# Fitting a minibinder to a Cdc37 domain protein

A tryptophan sits in a loop at the site we are studying, among helices that carry both nonpolar and charged side chains. It belongs to our target, a Cdc37 C-terminal domain-containing protein from Rhabditida. The binder is a helical minibinder of 73 residues.

Target sequence: MLVYRFRAADPSYAKMFRQEVDAFCDRLRKRGKDKRDAAIAEYETEEKAKRIAASPGGMDPQEVYESLPEDMRAAFDSQEVARLQEVAEKMDREVFTYHLQRCIDSGLWIPDANAAKEETVNNN

Starting binder: SAAERERERRDFLAFAERNLRRLAAFARRTGQAGRARERGERMFDQLAQILGLMPDIVTEADREAVIRRVFDQ

Predicted structure:
Amino acid sequence: MLVYRFRAADPSYAKMFRQEVDAFCDRLRKRGKDKRDAAIAEYETEEKAKRIAASPGGMDPQEVYESLPEDMRAAFDSQEVARLQEVAEKMDREVFTYHLQRCIDSGLWIPDANAAKEETVNNN
Amino acid sequence: SAAERERERRDFLAFAERNLRRLAAFARRTGQAGRARERGERMFDQLAQILGLMPDIVTEADREAVIRRVFDQ
């Protein structure tokens, strides 16, 4: 029964079929990526709102930390007041005070042994 | 100068009192009122240290006055 095999041998049809399958898979990948990206963005928006609501002055501590001058951020990471004092001596006083106020308002800098209490309150 | 130091003292004490009052309100809002005074005292001391103001410009009497105004009312 050799006659039926002649129809399966068209190379241009095979190429066109592969292109159609590839385009369909690309649409599925894009749709899946778009849904995942939207879900991540919604989650991040909700988490940011929670951080702002928990802050002393309505500022997001993640955004404040990322906005800090590099030397000020490094001083905060050291957890040493003396390092912050060194930065305050070198930096323009108005610029330093601007960032310091944002740290206070975000809760990034609350003088504290009690960070665990904030977590416990949030778990209730 | 003495005038400049007095202005720096007044500006700091206003700044410190504003932020300690905000900290106290936050402590009440979050159920942490029992630690609010200790946190406020520590915040005052750290702010004064960071800005290089104690003991020359901001005194212990200034500190006690601010703490009382915020936490003893």

Every structure here, and every judgment that binding rises, falls or holds, is computed rather than measured. Mutations are always in the binder, and each variant is built on the best design so far.

## 1. R35M and I50E

How does the variant with R35M and I50E compare with the starting design in affinity?

Prediction: It falls far short.

No reliable binding arrangement emerges. On binder helix 2, R35 only grazes target N114, while I50 nestles among target V81, L84, F96 and W109. Burying a charge in that nonpolar cluster is the likelier problem, though the mutations are not tested separately.

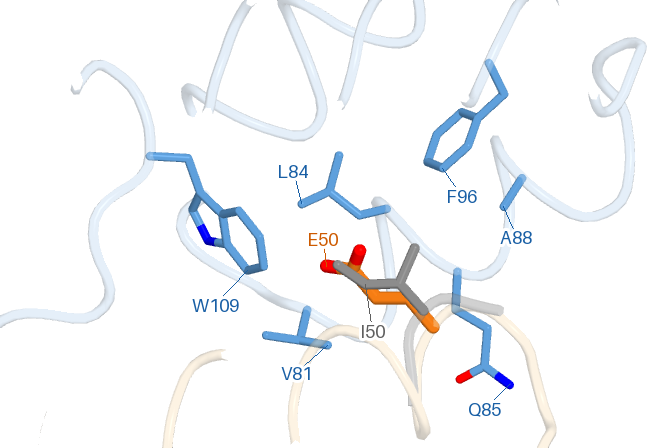
I50E overlaid on the earlier pose near target V81, L84, F96 and W109, with the old side chain gray, the new one orange and target residues blue. Only one of the repeated predictions is pictured each time, with dashes for its possible hydrogen bonds; the description keeps to bonds found in a majority of the models.

## 2. F26H and R29Y

Can F26H with R29Y be regarded as beneficial for engaging the target?

Prediction: No, the pair is detrimental.

On binder helix 1, F26 rests against target A54, S55, P56 and I110, and R29 hydrogen-bonds to the backbone of target S55 and P56. Neither replacement keeps a lasting contact. These losses probably outweigh a new contact between binder F15 and target T97.

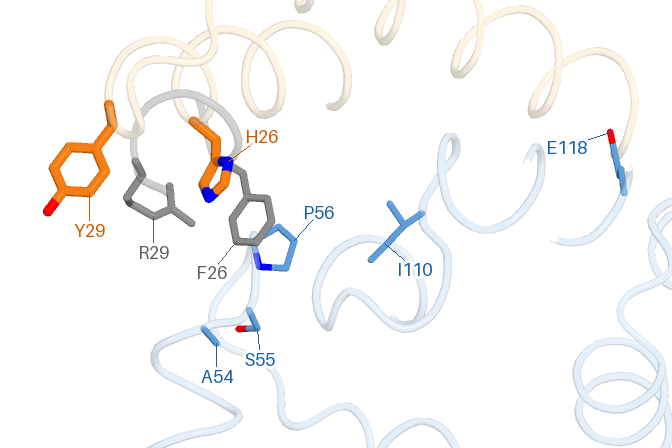
F26H and R29Y beside target A54, S55, P56 and I110.

## 3. D11W and R35T

What's the binding verdict on D11W with R35T?

Prediction: Favorable, with stronger binding expected.

On binder helix 1, D11 has no regular partner, whereas the larger tryptophan reaches target T97. R35T gives up a glancing touch with target N114. The added packing may explain the gain, but either mutation could contribute. Both carry forward.

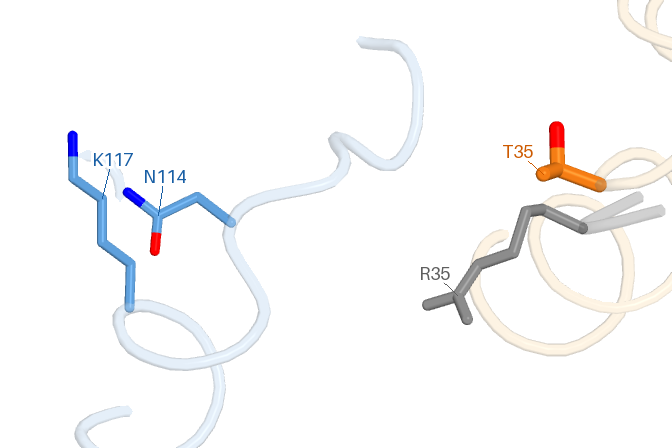
R35T near target N114 and K117.

## 4. L51Y

Where does the L51Y variant land relative to the best design so far?

Prediction: Above it.

On binder helix 2, L51 lies against target R93 and F96. Tyrosine keeps both, reaches target L100 and hydrogen-bonds to target T97. A ring with a polar tip seems to suit this mixed surface, even though binder W11 loses target T97 and binder L47 loses target L100. L51Y is kept.

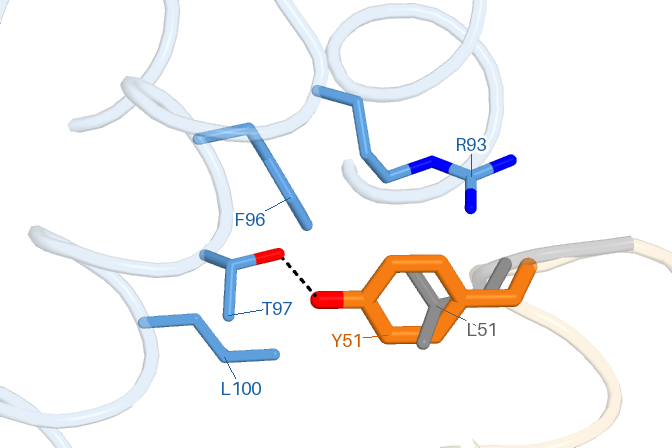
L51Y among target R93, F96, T97 and L100.

## 5. F26H

Is the F26H variant likely to gain or lose affinity?

Prediction: Likely neither; affinity probably holds.

Histidine preserves the ring's packing against target S55 and P56 and adds a hydrogen bond to the backbone of target A54. This points toward R29Y as the trouble in variant 2, although the surrounding design has since changed. F26H is not kept.

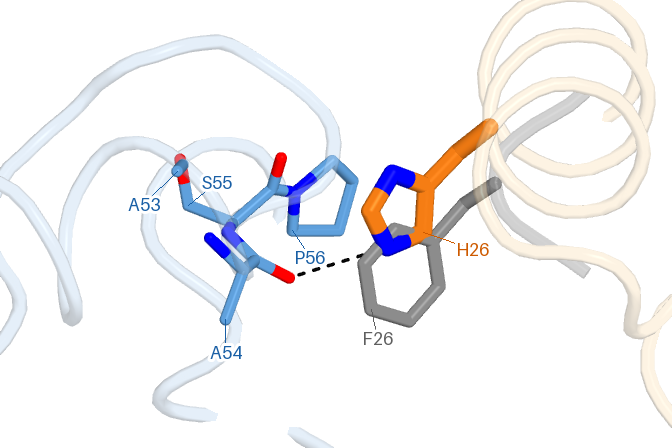
F26H beside target A54, S55 and P56.

## 6. M43L

Would you estimate that M43L improves, impairs or maintains binding?

Prediction: It likely maintains binding.

Methionine and leucine both touch target P111 from binder helix 2, so the two nonpolar side chains appear interchangeable here. The binder retains M43.

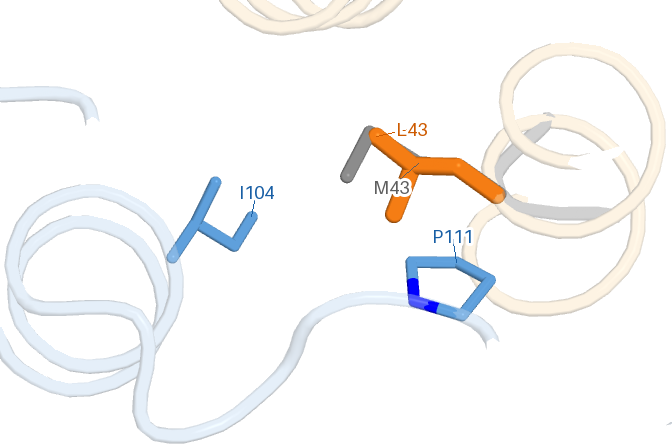
M43L near target I104 and P111.

## 7. F26Y and R39V

How does the variant with F26Y and R39V compare in affinity with the best design so far?

Prediction: It matches closely.

Like histidine, tyrosine stays against target S55 and P56 and hydrogen-bonds to the backbone of target A54. On binder helix 2, valine preserves arginine's contact with target A113. The extra bond may merely replace one to water. Neither mutation is kept.

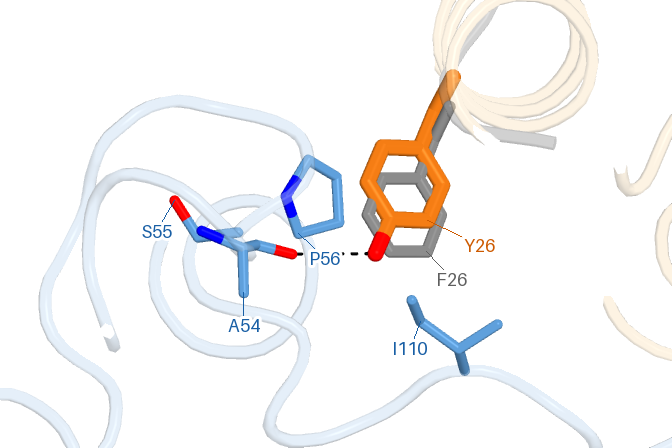
F26Y beside target A54, S55, P56 and I110.

## 8. F15L and L47R

Can F15L with L47R be considered beneficial for binding?

Prediction: No, the pair is severely detrimental.

Beforehand, binder F15 on helix 1 touches target T97, and binder L47 on helix 2 leans on target W109. The variant has no dependable placement. Putting a charge into nonpolar packing is a plausible cause, but losing the phenylalanine ring may also matter.

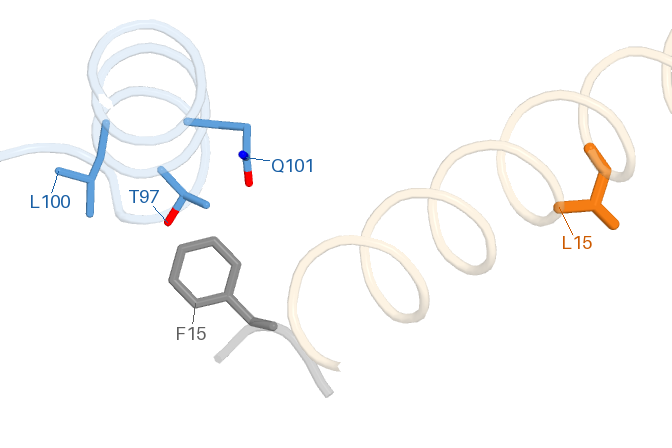
F15L overlaid on the earlier pose near target T97, L100 and Q101.

## 9. I50Y

What's the binding verdict on I50Y?

Prediction: Unfavorable, with much weaker binding expected.

This mutation alone leaves the complex without a convincing structure. Tyrosine is probably too bulky, or too polar at its tip, for the space isoleucine fills among target V81, L84, F96 and W109. What suits binder position 51 need not suit its neighbor.

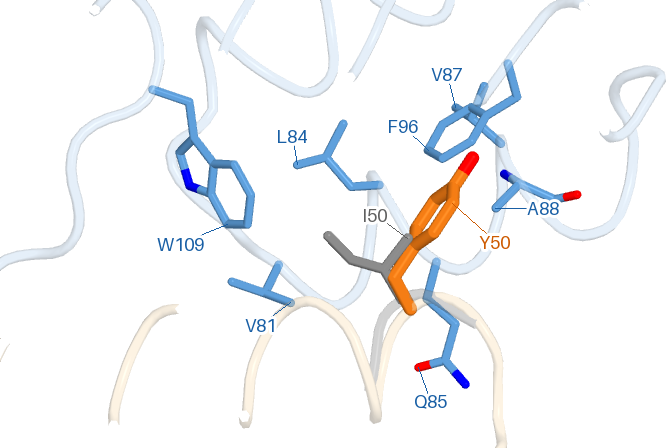
I50Y overlaid on the earlier pose among target V81, L84, F96 and W109.

## 10. R42L

Where does the R42L variant land against the best design so far?

Prediction: On par.

On binder helix 2, R42 touches target P111 and D112. Leucine keeps only the proline contact, while binder W11 regains target T97. The arginine's charge seems dispensable, but R42L is not adopted.

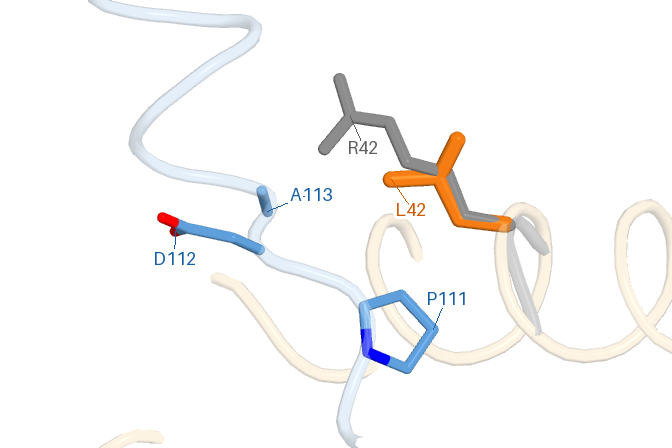
R42L beside target P111, D112 and A113.

## 11. F15W

Would you expect the F15W variant to gain or lose affinity?

Prediction: Probably neither.

Tryptophan retains the contact with target T97, reaches target L100 and hydrogen-bonds to target Q101. Binder W11 also returns to target T97. The contacts do not explain why no gain follows, and the binder keeps F15.

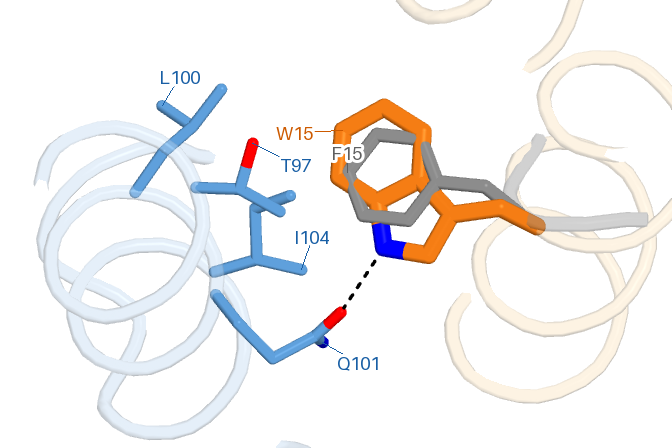
F15W near target T97, L100, Q101 and I104.

## 12. T35H and I50N

Does T35H with I50N improve, impair or maintain binding?

Prediction: It likely impairs binding severely.

The binder's position becomes uncertain. Its T35 has no stable contact to lose, so suspicion falls on I50N. Asparagine is near isoleucine in size, but its amide probably finds few partners among target V81, L84, F96 and W109.

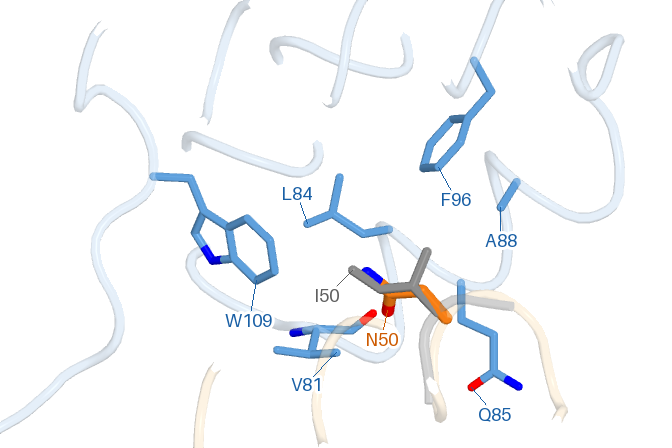
I50N overlaid on the earlier pose among target V81, L84, F96 and W109.

## 13. R18Q and Y51R

How does affinity with R18Q and Y51R compare with that of the best design so far?

Prediction: It falls short.

R18Q, on binder helix 1, removes only a faint touch with target Q101. Y51R gives up target F96, L100 and the hydrogen bond to T97, while setting a positive charge against target R93. Binder F15 also loses target T97. Repulsion and lost packing are plausible causes.

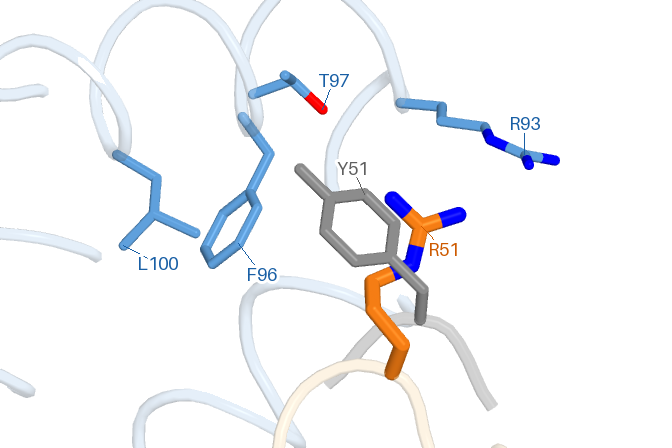
Y51R among target R93, F96, T97 and L100.

## 14. E8W

Can E8W be regarded as beneficial for engaging the target?

Prediction: No, it is inconsequential.

On binder helix 1, E8 forms a salt bridge with target R93. Tryptophan lies against that arginine instead, and binder W11 regains target T97. The exchange appears even, and the binder retains E8.

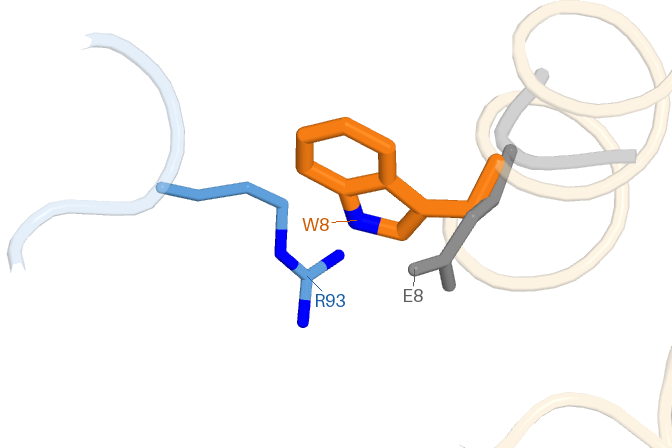
E8W beside target R93.

## 15. N19S and R22L

What's the binding verdict on N19S with R22L?

Prediction: Favorable, with tighter binding expected.

Both sit on binder helix 1. Serine keeps the contact with target I104 but drops the hydrogen bond to target Q101. Leucine stays on target P56 and trades a salt bridge with target D105 for packing against target G57, I104 and D105. Nearby, binder F15 gains target L100 and Q101, and binder R18 settles against target Q101.

Broader packing may more than repay the lost polar bonds, though neither mutation can claim the credit alone. Both carry forward.

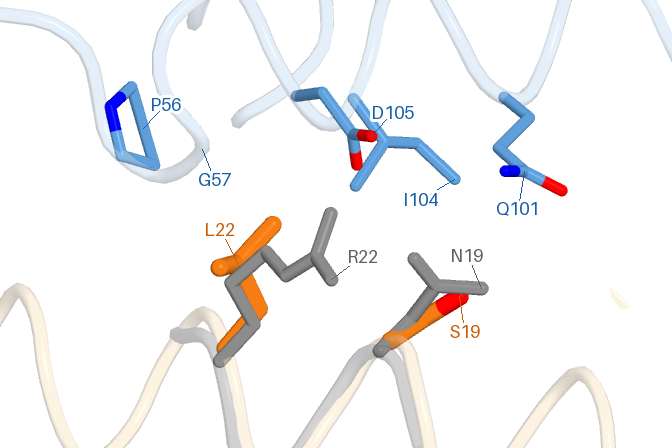
N19S and R22L near target P56, G57, Q101, I104 and D105.

## 16. L47E and Q49H

Where does the variant with L47E and Q49H land relative to the best design so far?

Prediction: Far below it.

Beforehand, binder L47 meets target W109, while Q49, also on binder helix 2, touches target V81 and hydrogen-bonds through its backbone to target Q85. The variant yields no trustworthy complex. As in variant 8, a charge at binder position 47 is suspect, but is not tested alone.

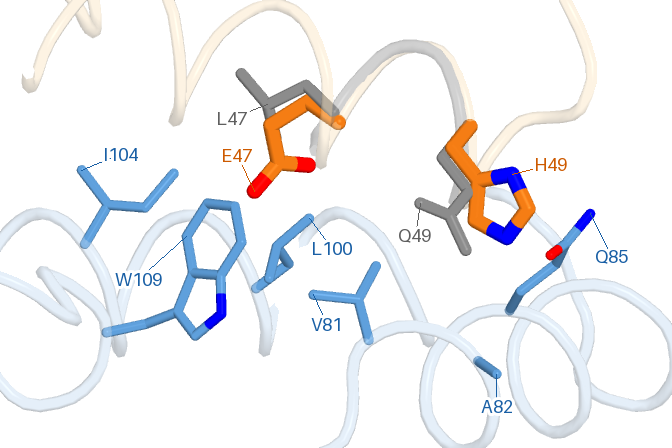
L47E and Q49H overlaid on the earlier pose near target V81, Q85, L100 and W109.

## 17. Q46I and Y51E

Is the variant with Q46I and Y51E likely to gain or lose affinity?

Prediction: It is likely to lose a great deal.

Q46, on binder helix 2, normally rests against target V81 and W109, but the variant cannot be placed reliably. Although glutamate could attract target R93, it probably cannot replace tyrosine's ring against target F96 and L100. Q46I may share the blame.

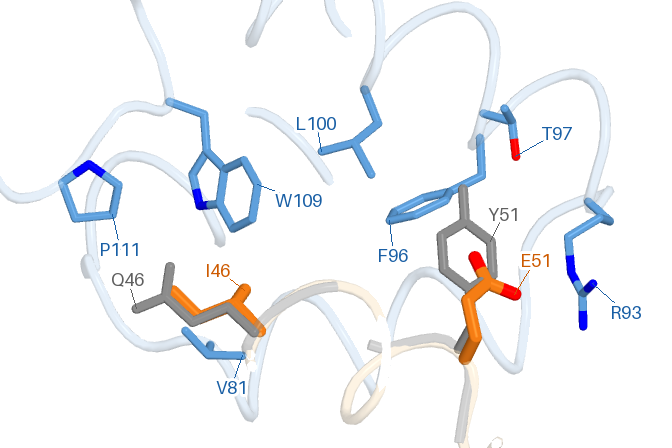
Q46I and Y51E overlaid on the earlier pose near target V81, R93, F96 and W109.

## 18. R29S and M43E

Would you estimate that R29S with M43E improves, impairs or maintains binding?

Prediction: It likely impairs binding greatly.

No clear bound arrangement remains. Serine is probably too short to copy arginine's hydrogen bonds to the backbone of target S55 and P56. Binder M43 now only brushes target I104 and W109, yet a charge near them could be costly too.

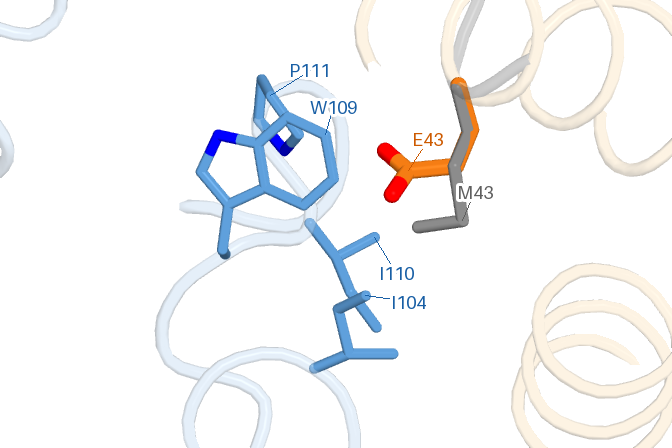
M43E overlaid on the earlier pose near target I104, W109, I110 and P111.

## 19. Q46N and I50T

How does the variant with Q46N and I50T compare in affinity with the best design so far?

Prediction: It falls far short.

The complex is too uncertain to assign new contacts. Asparagine may lack glutamine's reach to target V81 and W109, while the smaller, more polar threonine probably underfills the space those residues form with target L84 and F96.

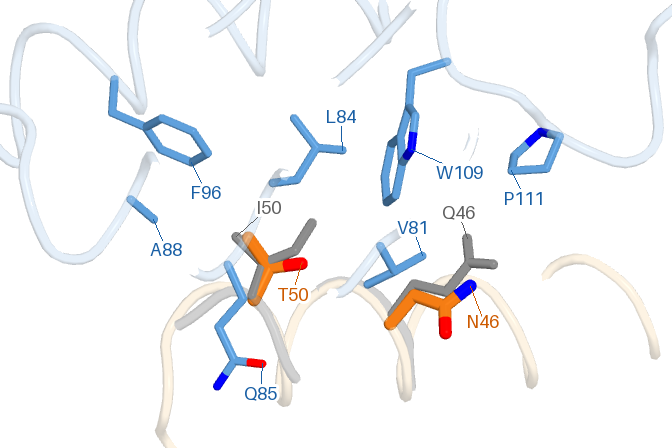
Q46N and I50T overlaid on the earlier pose among target V81, L84, F96 and W109.

## The resulting design

The best design overall is variant 15, which carries D11W, N19S, R22L, R35T and L51Y. Its modelled interface is confident, and it is predicted to bind far better than the starting design.

Final binder: SAAERERERRWFLAFAERSLRLLAAFARRTGQAGTARERGERMFDQLAQIYGLMPDIVTEADREAVIRRVFDQ

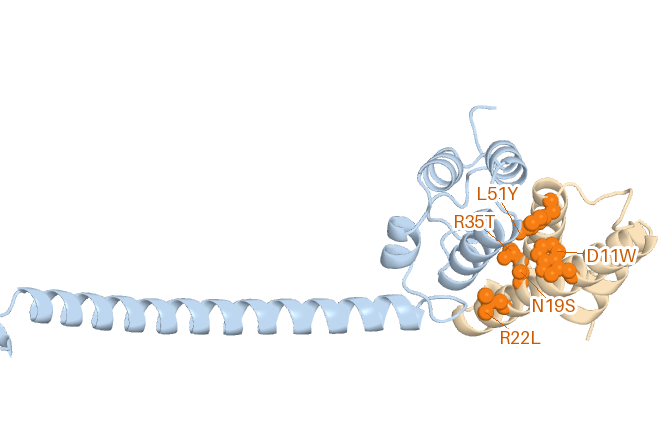
The whole final complex, with the target pale blue, the binder pale orange and side chains that differ from the start as orange spheres.

## What this target wants from a binder

The predictions favor a closely fitted nonpolar center on binder helix 2, with isoleucine at 50 among target V81, L84, F96 and W109, and leucine at 47 against target W109. Tyrosine does best of the residues tried at binder position 51, combining packing with a hydrogen bond to target T97. Binder glutamines 46 and 49 flank this center and are prudent to keep, though neither is tested alone.

Along binder helix 1, the predictions favor broad packing: W11 at target T97, an aromatic ring at 15, and S19 with L22 near target I104. Binder position 26 accepts phenylalanine, histidine or tyrosine, while R29 appears worth preserving for its bonds to the target's loop backbone. Binder positions 8, 39, 42 and 43 tolerate the nonpolar replacements tried.

The predictions argue against bulkier or more polar residues at binder position 50. They also discourage charges at 43, 47 and 51, although that evidence comes from paired mutations. Elsewhere, an extra hydrogen bond is not by itself a reason to expect stronger binding.